User: The target is an ankyrin repeat domain-containing protein from Nonomuraea.

Target sequence: MRHPGPFGFLLEGWEDRSVWGWDEGTGSWWAQLWRNDLPDDPVADAPHVGIGPLYGQHVSAVSGLVPLIAVATGETPDHIDQLLAEGMR

Starting nanobody, numbered sequentially: EVQLVESGGGLVKPGGSLRLSCAASGRTDDIYRMAWFRQAPGKEREFVSAINWRGRTKYADSVKGRFTISRDNAKNSLYLQMNSLRAEDTAVYYCAAQLRTSSSYEDSGPIYWGQGTLVTVSS

A model of the two together, with the target as the first chain:
């Protein structure tokens, strides 16, 4: 059975399509975050913030995403922890 | 539904060179980042290098200065030039592609993997 997901990430200032999930191939969590106030890249439509194995980051537990997302968004780790928990519901 | 096929692996002596290729097909328009990983017997799959659609690169410390990642966007192909090879570089090398996530990616998630190509560095 695949890991459930992807999960939502709902933070004011960031697009509702911002998501995070699990990659079975590396055993790592990942995140793709888009900011509301920045244009999408017209060629690739790439997330403004990428976290995970193809960025050389191995994140074995959901708790490992918290500091990475906190730095990227400017939010507190506690707030990010709450948002990730809410996305899993 | 992205297929990735690696090629170019083989046996080479220490100090030698190899060039790996990875051909991508299928939903290639959604790919925004590609990477090489490697896995030696009994070890975890290890990040080697990545390149985004604009050509910005990242390398693991162990390969910096010896390996060069490149991409041909028109051919949807990824390359890894490996120089000054060492015994420690012996591994199965995997191509990976990361797709932007959408509600319709129900198969396996946003990261797709090739079958791997074996590189052996030995006297």

Model: All structures and binding effects here are predicted rather than measured, and may be mistaken.

User: Binder P110, in CDR3, rests on target W30. If P110F were made, would binding suffer?

Model: Yes, predicted binding would suffer greatly. No reliable pose emerges; perhaps a rigid aromatic ring fits poorly beside target W30. The start remains the current lead.

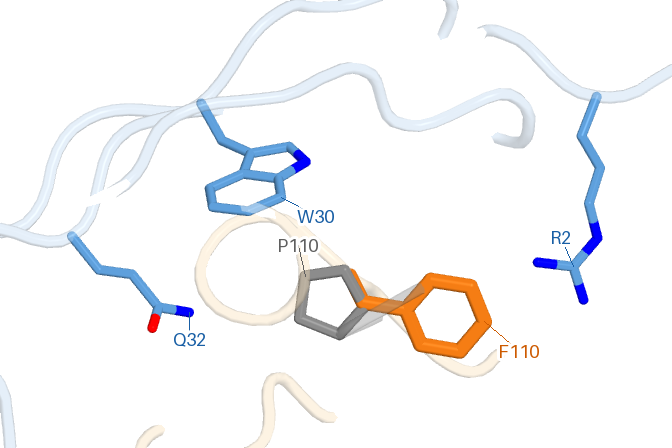
P110F overlaid on the earlier pose near target W30 and Q32, with the old side chain gray, the new orange and target residues blue. These views use one predicted model apiece and draw its polar contacts as dashes; a bond that most other predictions lack is treated as absent in the text.

User: In CDR2, W53 lies against target V43 and A44. Does the W53R candidate bind less well?

Model: No, it is predicted to bind better and becomes the current lead. Arginine keeps those contacts and hydrogen-bonds to the target's V43 backbone, although binder R100 loses its hydrogen bonds to that loop's backbone. Positive charge probably suits a target loop carrying D41 and D45.

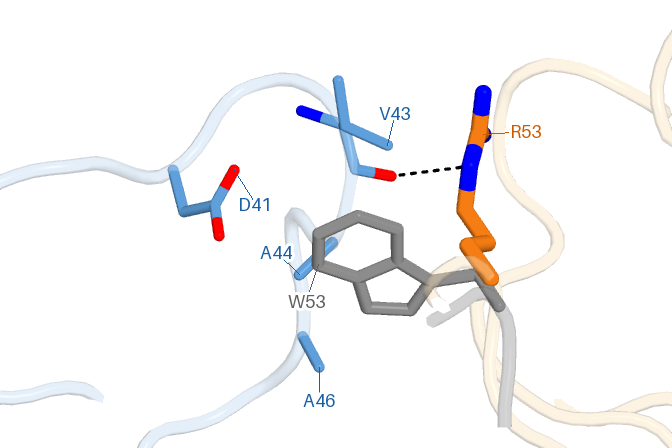
W53R beside target D41, V43 and A44.

User: CDR3's L99 hydrogen-bonds through its backbone to target Q32. Is L99G a gain, a loss or neutral?

Model: A predicted gain, so it joins W53R in the current lead. The backbone bond survives, and binder Y32 now also bonds to target Q32. Shedding the side chain may let CDR3 settle more comfortably.

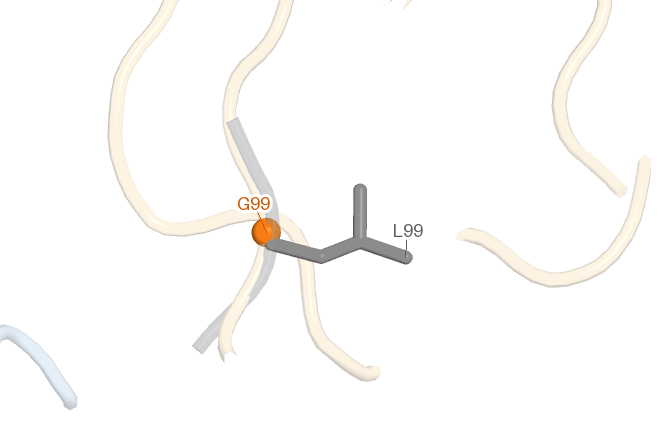
L99G, with no target residue close enough to draw.

User: CDR1's Y32 bonds to target Q32 and contacts its D45–P47 stretch; neighbouring M34 grazes target L54, and CDR3's D107 has no stable contact. Any penalty from Y32I/M34V/D107H?

Model: Yes, a large predicted penalty. Isoleucine keeps the loop contacts but loses target Q32, valine makes no lasting contact, and histidine brushes target G5. Losing tyrosine's ring and hydroxyl may matter, though no change is isolated.

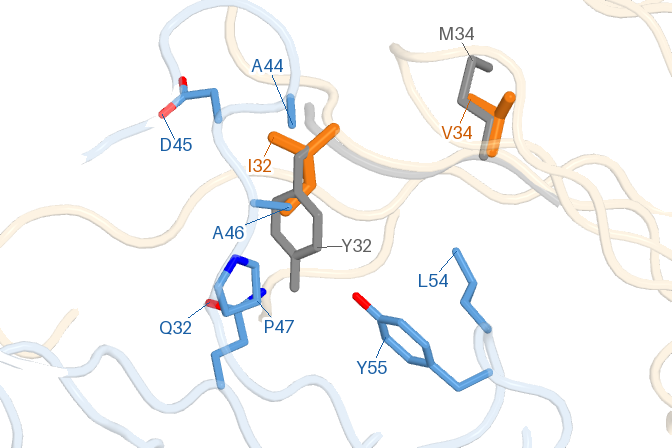
Y32I/M34V near target Q32, P47 and L54.

User: CDR1's R33 holds target L54 and Y55. In CDR3, R100 salt-bridges target D45, and T101 meets target W30 and Q32. Does R33S/R100L/T101V bind more firmly?

Model: No, far less firmly in the prediction, with no dependable pose. Removing both arginines plausibly costs polar bonds and attraction to an acidic target, but the blame cannot be divided.

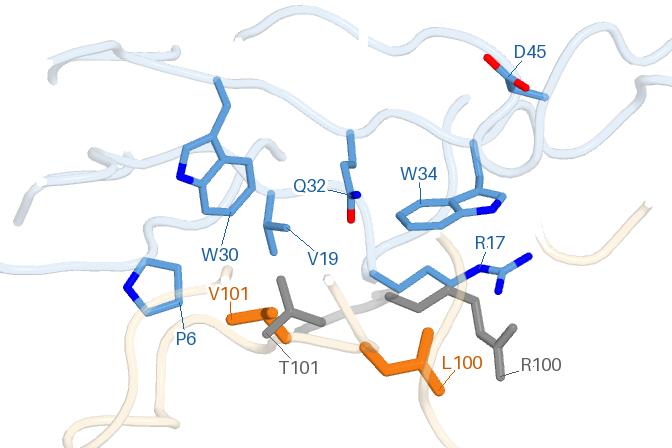
R100L/T101V near target Q32, W34 and D45.

User: In CDR3, S103 skims target P6–G8 and V19, S104 skims target P6, and D107 is free. Would binding suffer with S103M/S104F/D107N?

Model: No, it is predicted to hold steady, so the current lead stays. Methionine skims the same residues and the others make no lasting contact, suggesting a tolerant periphery.

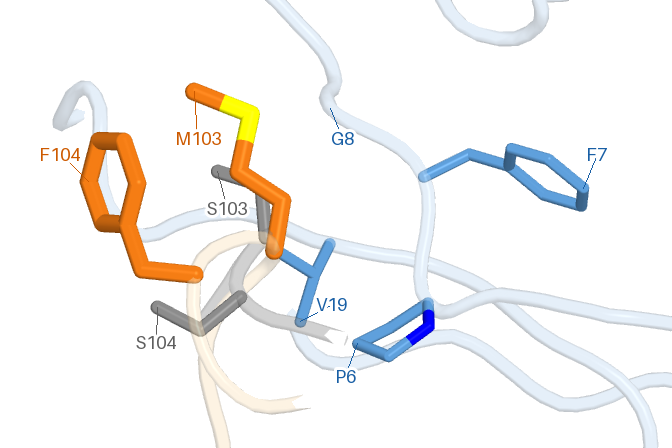
S103M/S104F near target P6, F7 and V19.

User: Binder T101 leans on target W30, and its backbone bonds to target Q32. Does T101L bind less well?

Model: No, about as well, as modelled. Leucine trades those contacts for target P6 and V19, where hydrophobic packing may compensate. It is not kept.

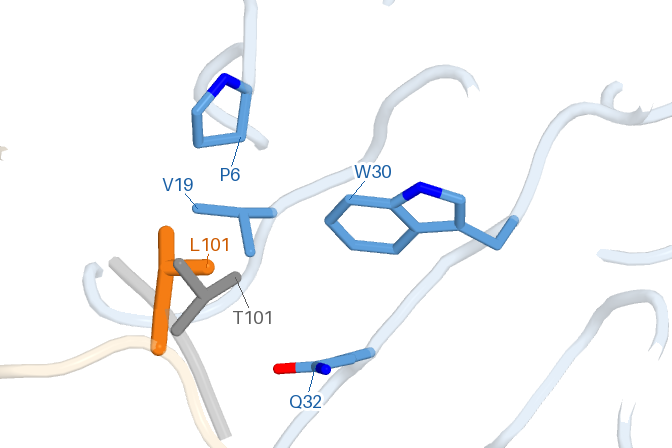
T101L among target P6, V19, W30 and Q32.

User: CDR3's Q98 lightly contacts target W30, Q32, L54 and Y55. Label Q98R as gain, loss or neutral.

Model: A large predicted loss, without a trustworthy pose. A longer, charged side chain may not fit this largely hydrophobic spot.

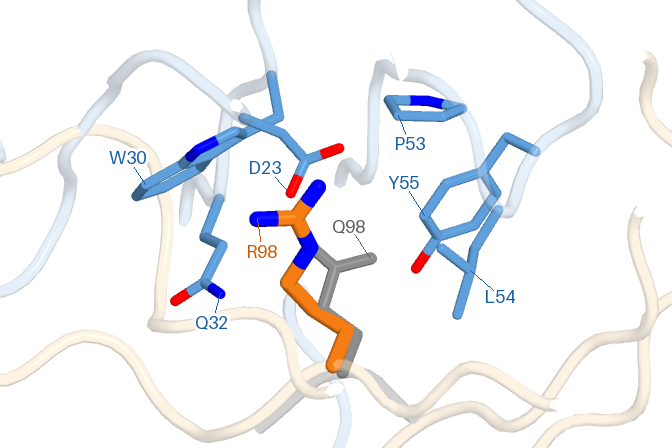
Q98R overlaid on the earlier pose near target W30, Q32 and L54.

User: CDR2's K58 lies against target Y55. Any penalty from K58I?

Model: None predicted, and no bonus either, so lysine stays. Isoleucine also meets target Y55, suggesting that nonpolar contact suffices here.

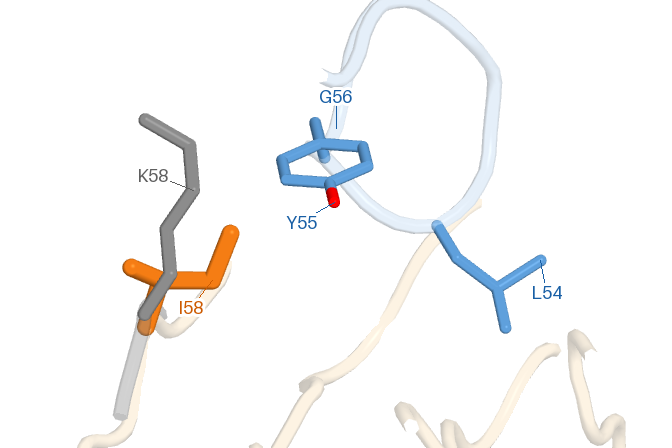
K58I beside target L54, Y55 and G56.

User: Binder S104 only grazes target P6. Does S104A hold the target more firmly?

Model: No, about as firmly by prediction, and it is not adopted. Alanine has no stable contact, so the hydroxyl probably adds little.

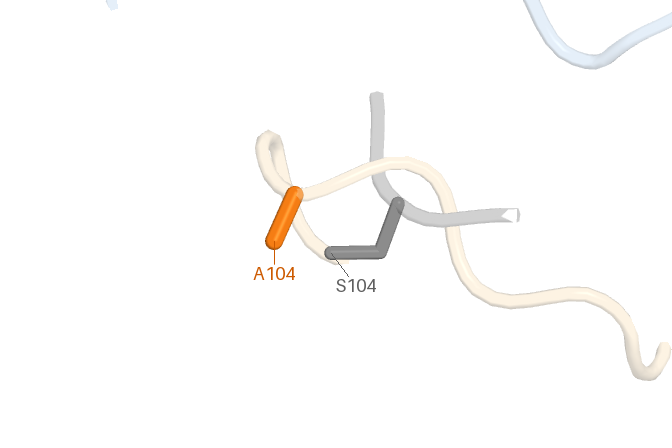
S104A, with the old binder overlaid on the new pose.

User: Binder Y32 bonds to target Q32, binder R33 to the target's L54 backbone, and CDR2's R54 salt-bridges target D41. What is the expected effect of Y32V/R33V/R54W?

Model: It is expected to diminish binding sharply. The valines still meet target A46, P47, L54 and Y55, and tryptophan meets target A44, but those polar bonds all vanish. Packing alone apparently cannot replace them, though their individual worth is unclear.

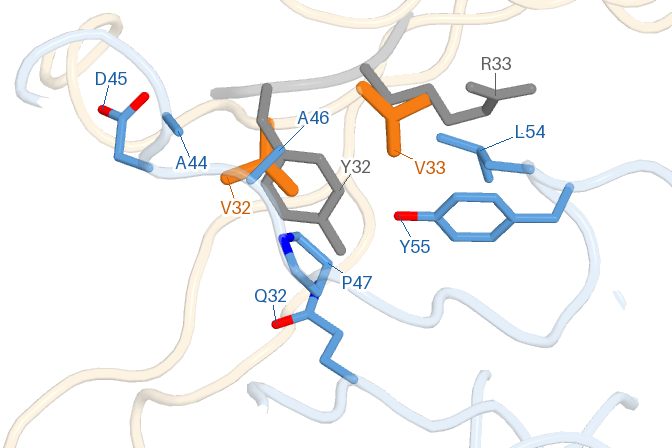
Y32V/R33V near target Q32, P47, L54 and Y55.

User: CDR3's I111 nestles against target D23, W30, P53 and L54. Would binding suffer with I111H?

Model: Yes, predicted binding would suffer badly, and no convincing pose forms. A polar ring probably suits this mostly nonpolar patch poorly.

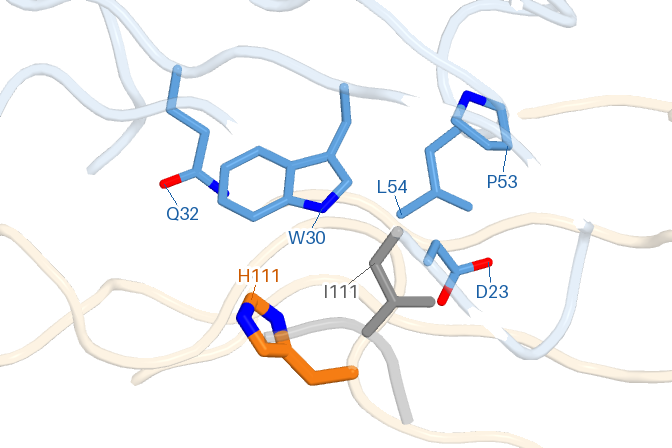
I111H among target D23, W30, P53 and L54.

User: CDR3's Y105 brushes target P4, G5 and P6. Does Y105H bind less well than the current lead?

Model: No, computed binding is similar, and tyrosine stays. Histidine still brushes target G5 and P6, a contact probably too light to matter.

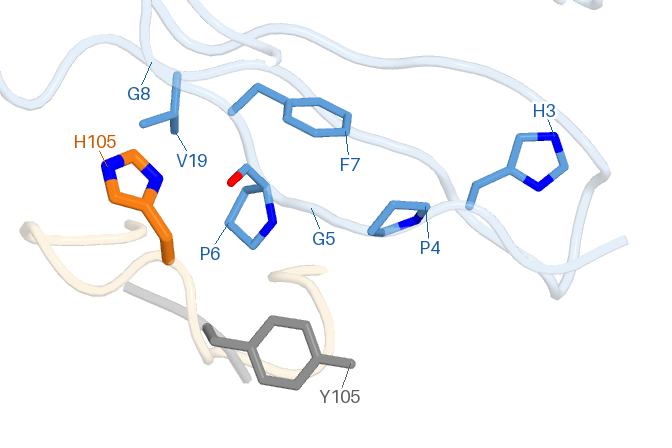
Y105H near target P4, G5 and P6.

User: CDR3's S102 just reaches target P6 and V19. Is S102T a gain, a loss or neutral?

Model: Neutral, as predicted, and not carried forward. Threonine loses those faint contacts, which seem dispensable.

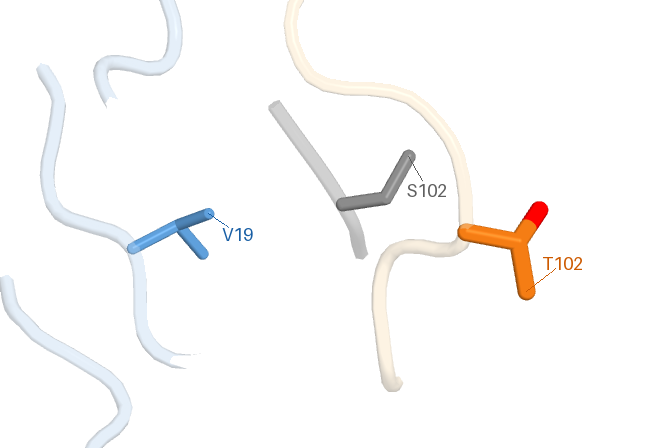
S102T near target V19.

User: Binder G99 bonds through its backbone to target Q32, while binder S103 and S104 skim the target around P6. Any penalty from G99F/S103Y/S104F?

Model: Yes, a predicted penalty. The backbone bond persists, binder Y103 and F104 find no stable partner, and binder I111 loses target W30 and P53. Bulk at 99 may shift CDR3, consistent with L99G, but the other changes could contribute.

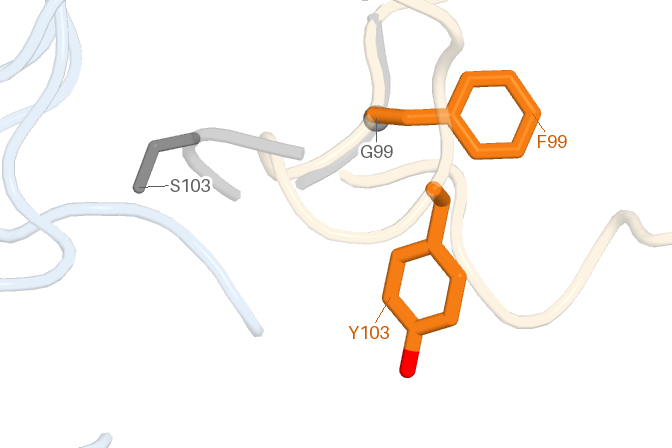
G99F/S103Y, with the old binder overlaid on the new pose.

User: Binder R33 holds target L54 and Y55; in CDR3, A97 grazes target L54 and S104 grazes target P6. Does R33W/A97L/S104I bind more firmly?

Model: No, it is modelled to bind far less firmly, with no credible pose. Since 104 tolerates other changes, crowding around target L54 or losing arginine's hydrogen bond is the likelier cause.

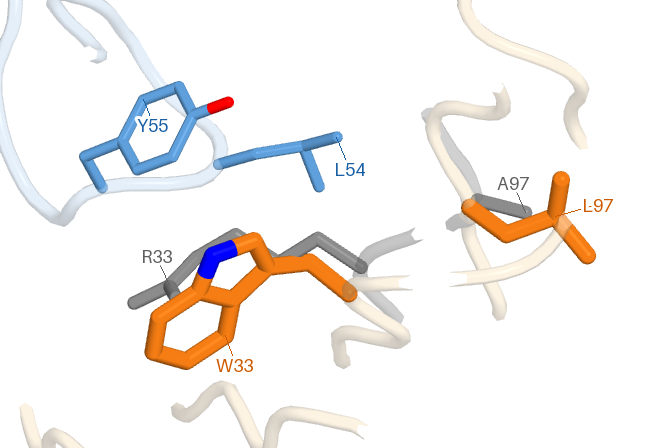
R33W/A97L beside target L54 and Y55.

User: CDR1's D29 brushes target D45. Binder T101 and P110 rest on target W30, the former also bonding to target Q32. What is the expected effect of D29S/T101A/P110K?

Model: It is expected to enhance binding, and this candidate becomes the current lead. Serine makes no lasting contact, alanine keeps the backbone bond, and lysine only grazes target W30. Target Q32 gains a bond to binder G109's backbone but loses that to binder Y32. A more positive binder may suit the acidic target, though no single change can be credited.

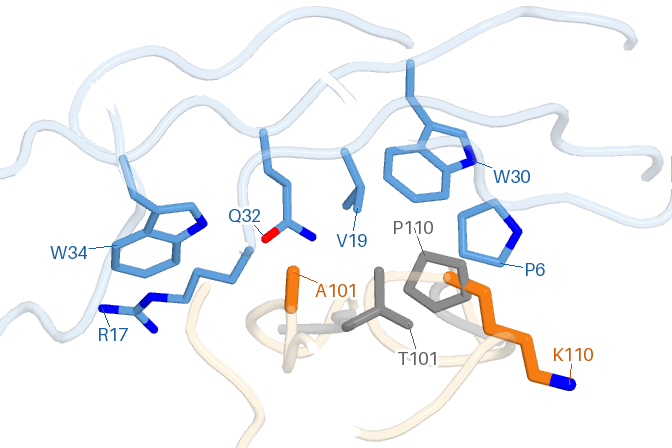
T101A/P110K near target V19, W30 and Q32.

User: Binder M34 just reaches target L54. Would binding suffer with M34H?

Model: No, it is expected to hold steady, and methionine stays. Histidine makes the same glancing contact, which probably contributes little.

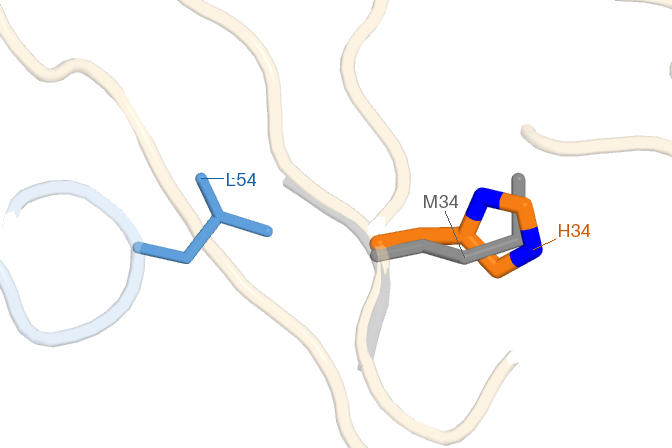
M34H near target L54.

User: Binder A101 bonds through its backbone to target Q32. Does A101T bind less well?

Model: No, about as well in the prediction, so alanine stays. Threonine keeps that bond, meets target V19, and bonds to the target's W34 and R17 backbone. Binder Y32 gains a bond to target Y55, but binder G109 loses its bond, perhaps offsetting these additions. The preceding gain therefore probably comes from D29S, P110K or both.

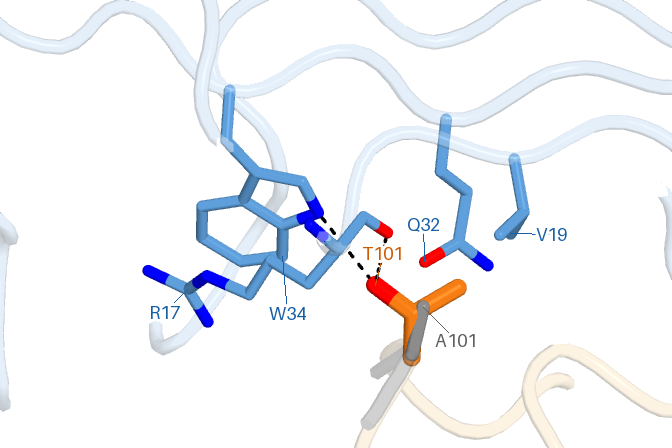
A101T among target R17, V19, Q32 and W34.

User: Which candidate is best overall?

Model: The one carrying D29S/W53R/L99G/T101A/P110K, predicted to bind far better than the start, with a confidently modelled interface.

Its sequence: EVQLVESGGGLVKPGGSLRLSCAASGRTSDIYRMAWFRQAPGKEREFVSAINRRGRTKYADSVKGRFTISRDNAKNSLYLQMNSLRAEDTAVYYCAAQGRASSSYEDSGKIYWGQGTLVTVSS

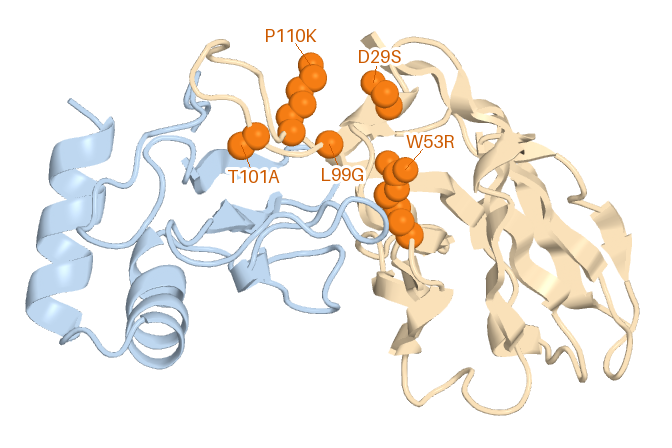
The final complex, with the target pale blue, the binder pale orange and side chains differing from the start as orange spheres.

User: What does this target want from a binder?

Model: The predictions favor arginines at binder 53, 54 and 100, facing the target's acidic D41–D45 loop. They also favor hydrophobic packing around target L54 from binder A35, I111 and framework F37 and F47. Binder R33 bonds to that leucine's backbone, and binder Y32 covers target Q32, A46 and P47. Support for binder Y32, R33, R54 and R100 comes from combined changes, and for binder A35, F37 and F47 from contacts alone.

In CDR3, backbone bonds from 99, 101 and 109 engage target Q32, with glycine favored at 99 and lysine acceptable at 110. Binder positions 58 and 101–105 tolerate substitution with no predicted benefit. The predictions argue against arginine at 98, phenylalanine at 110, histidine at 111, and trading the interface's polar bonds for packing alone.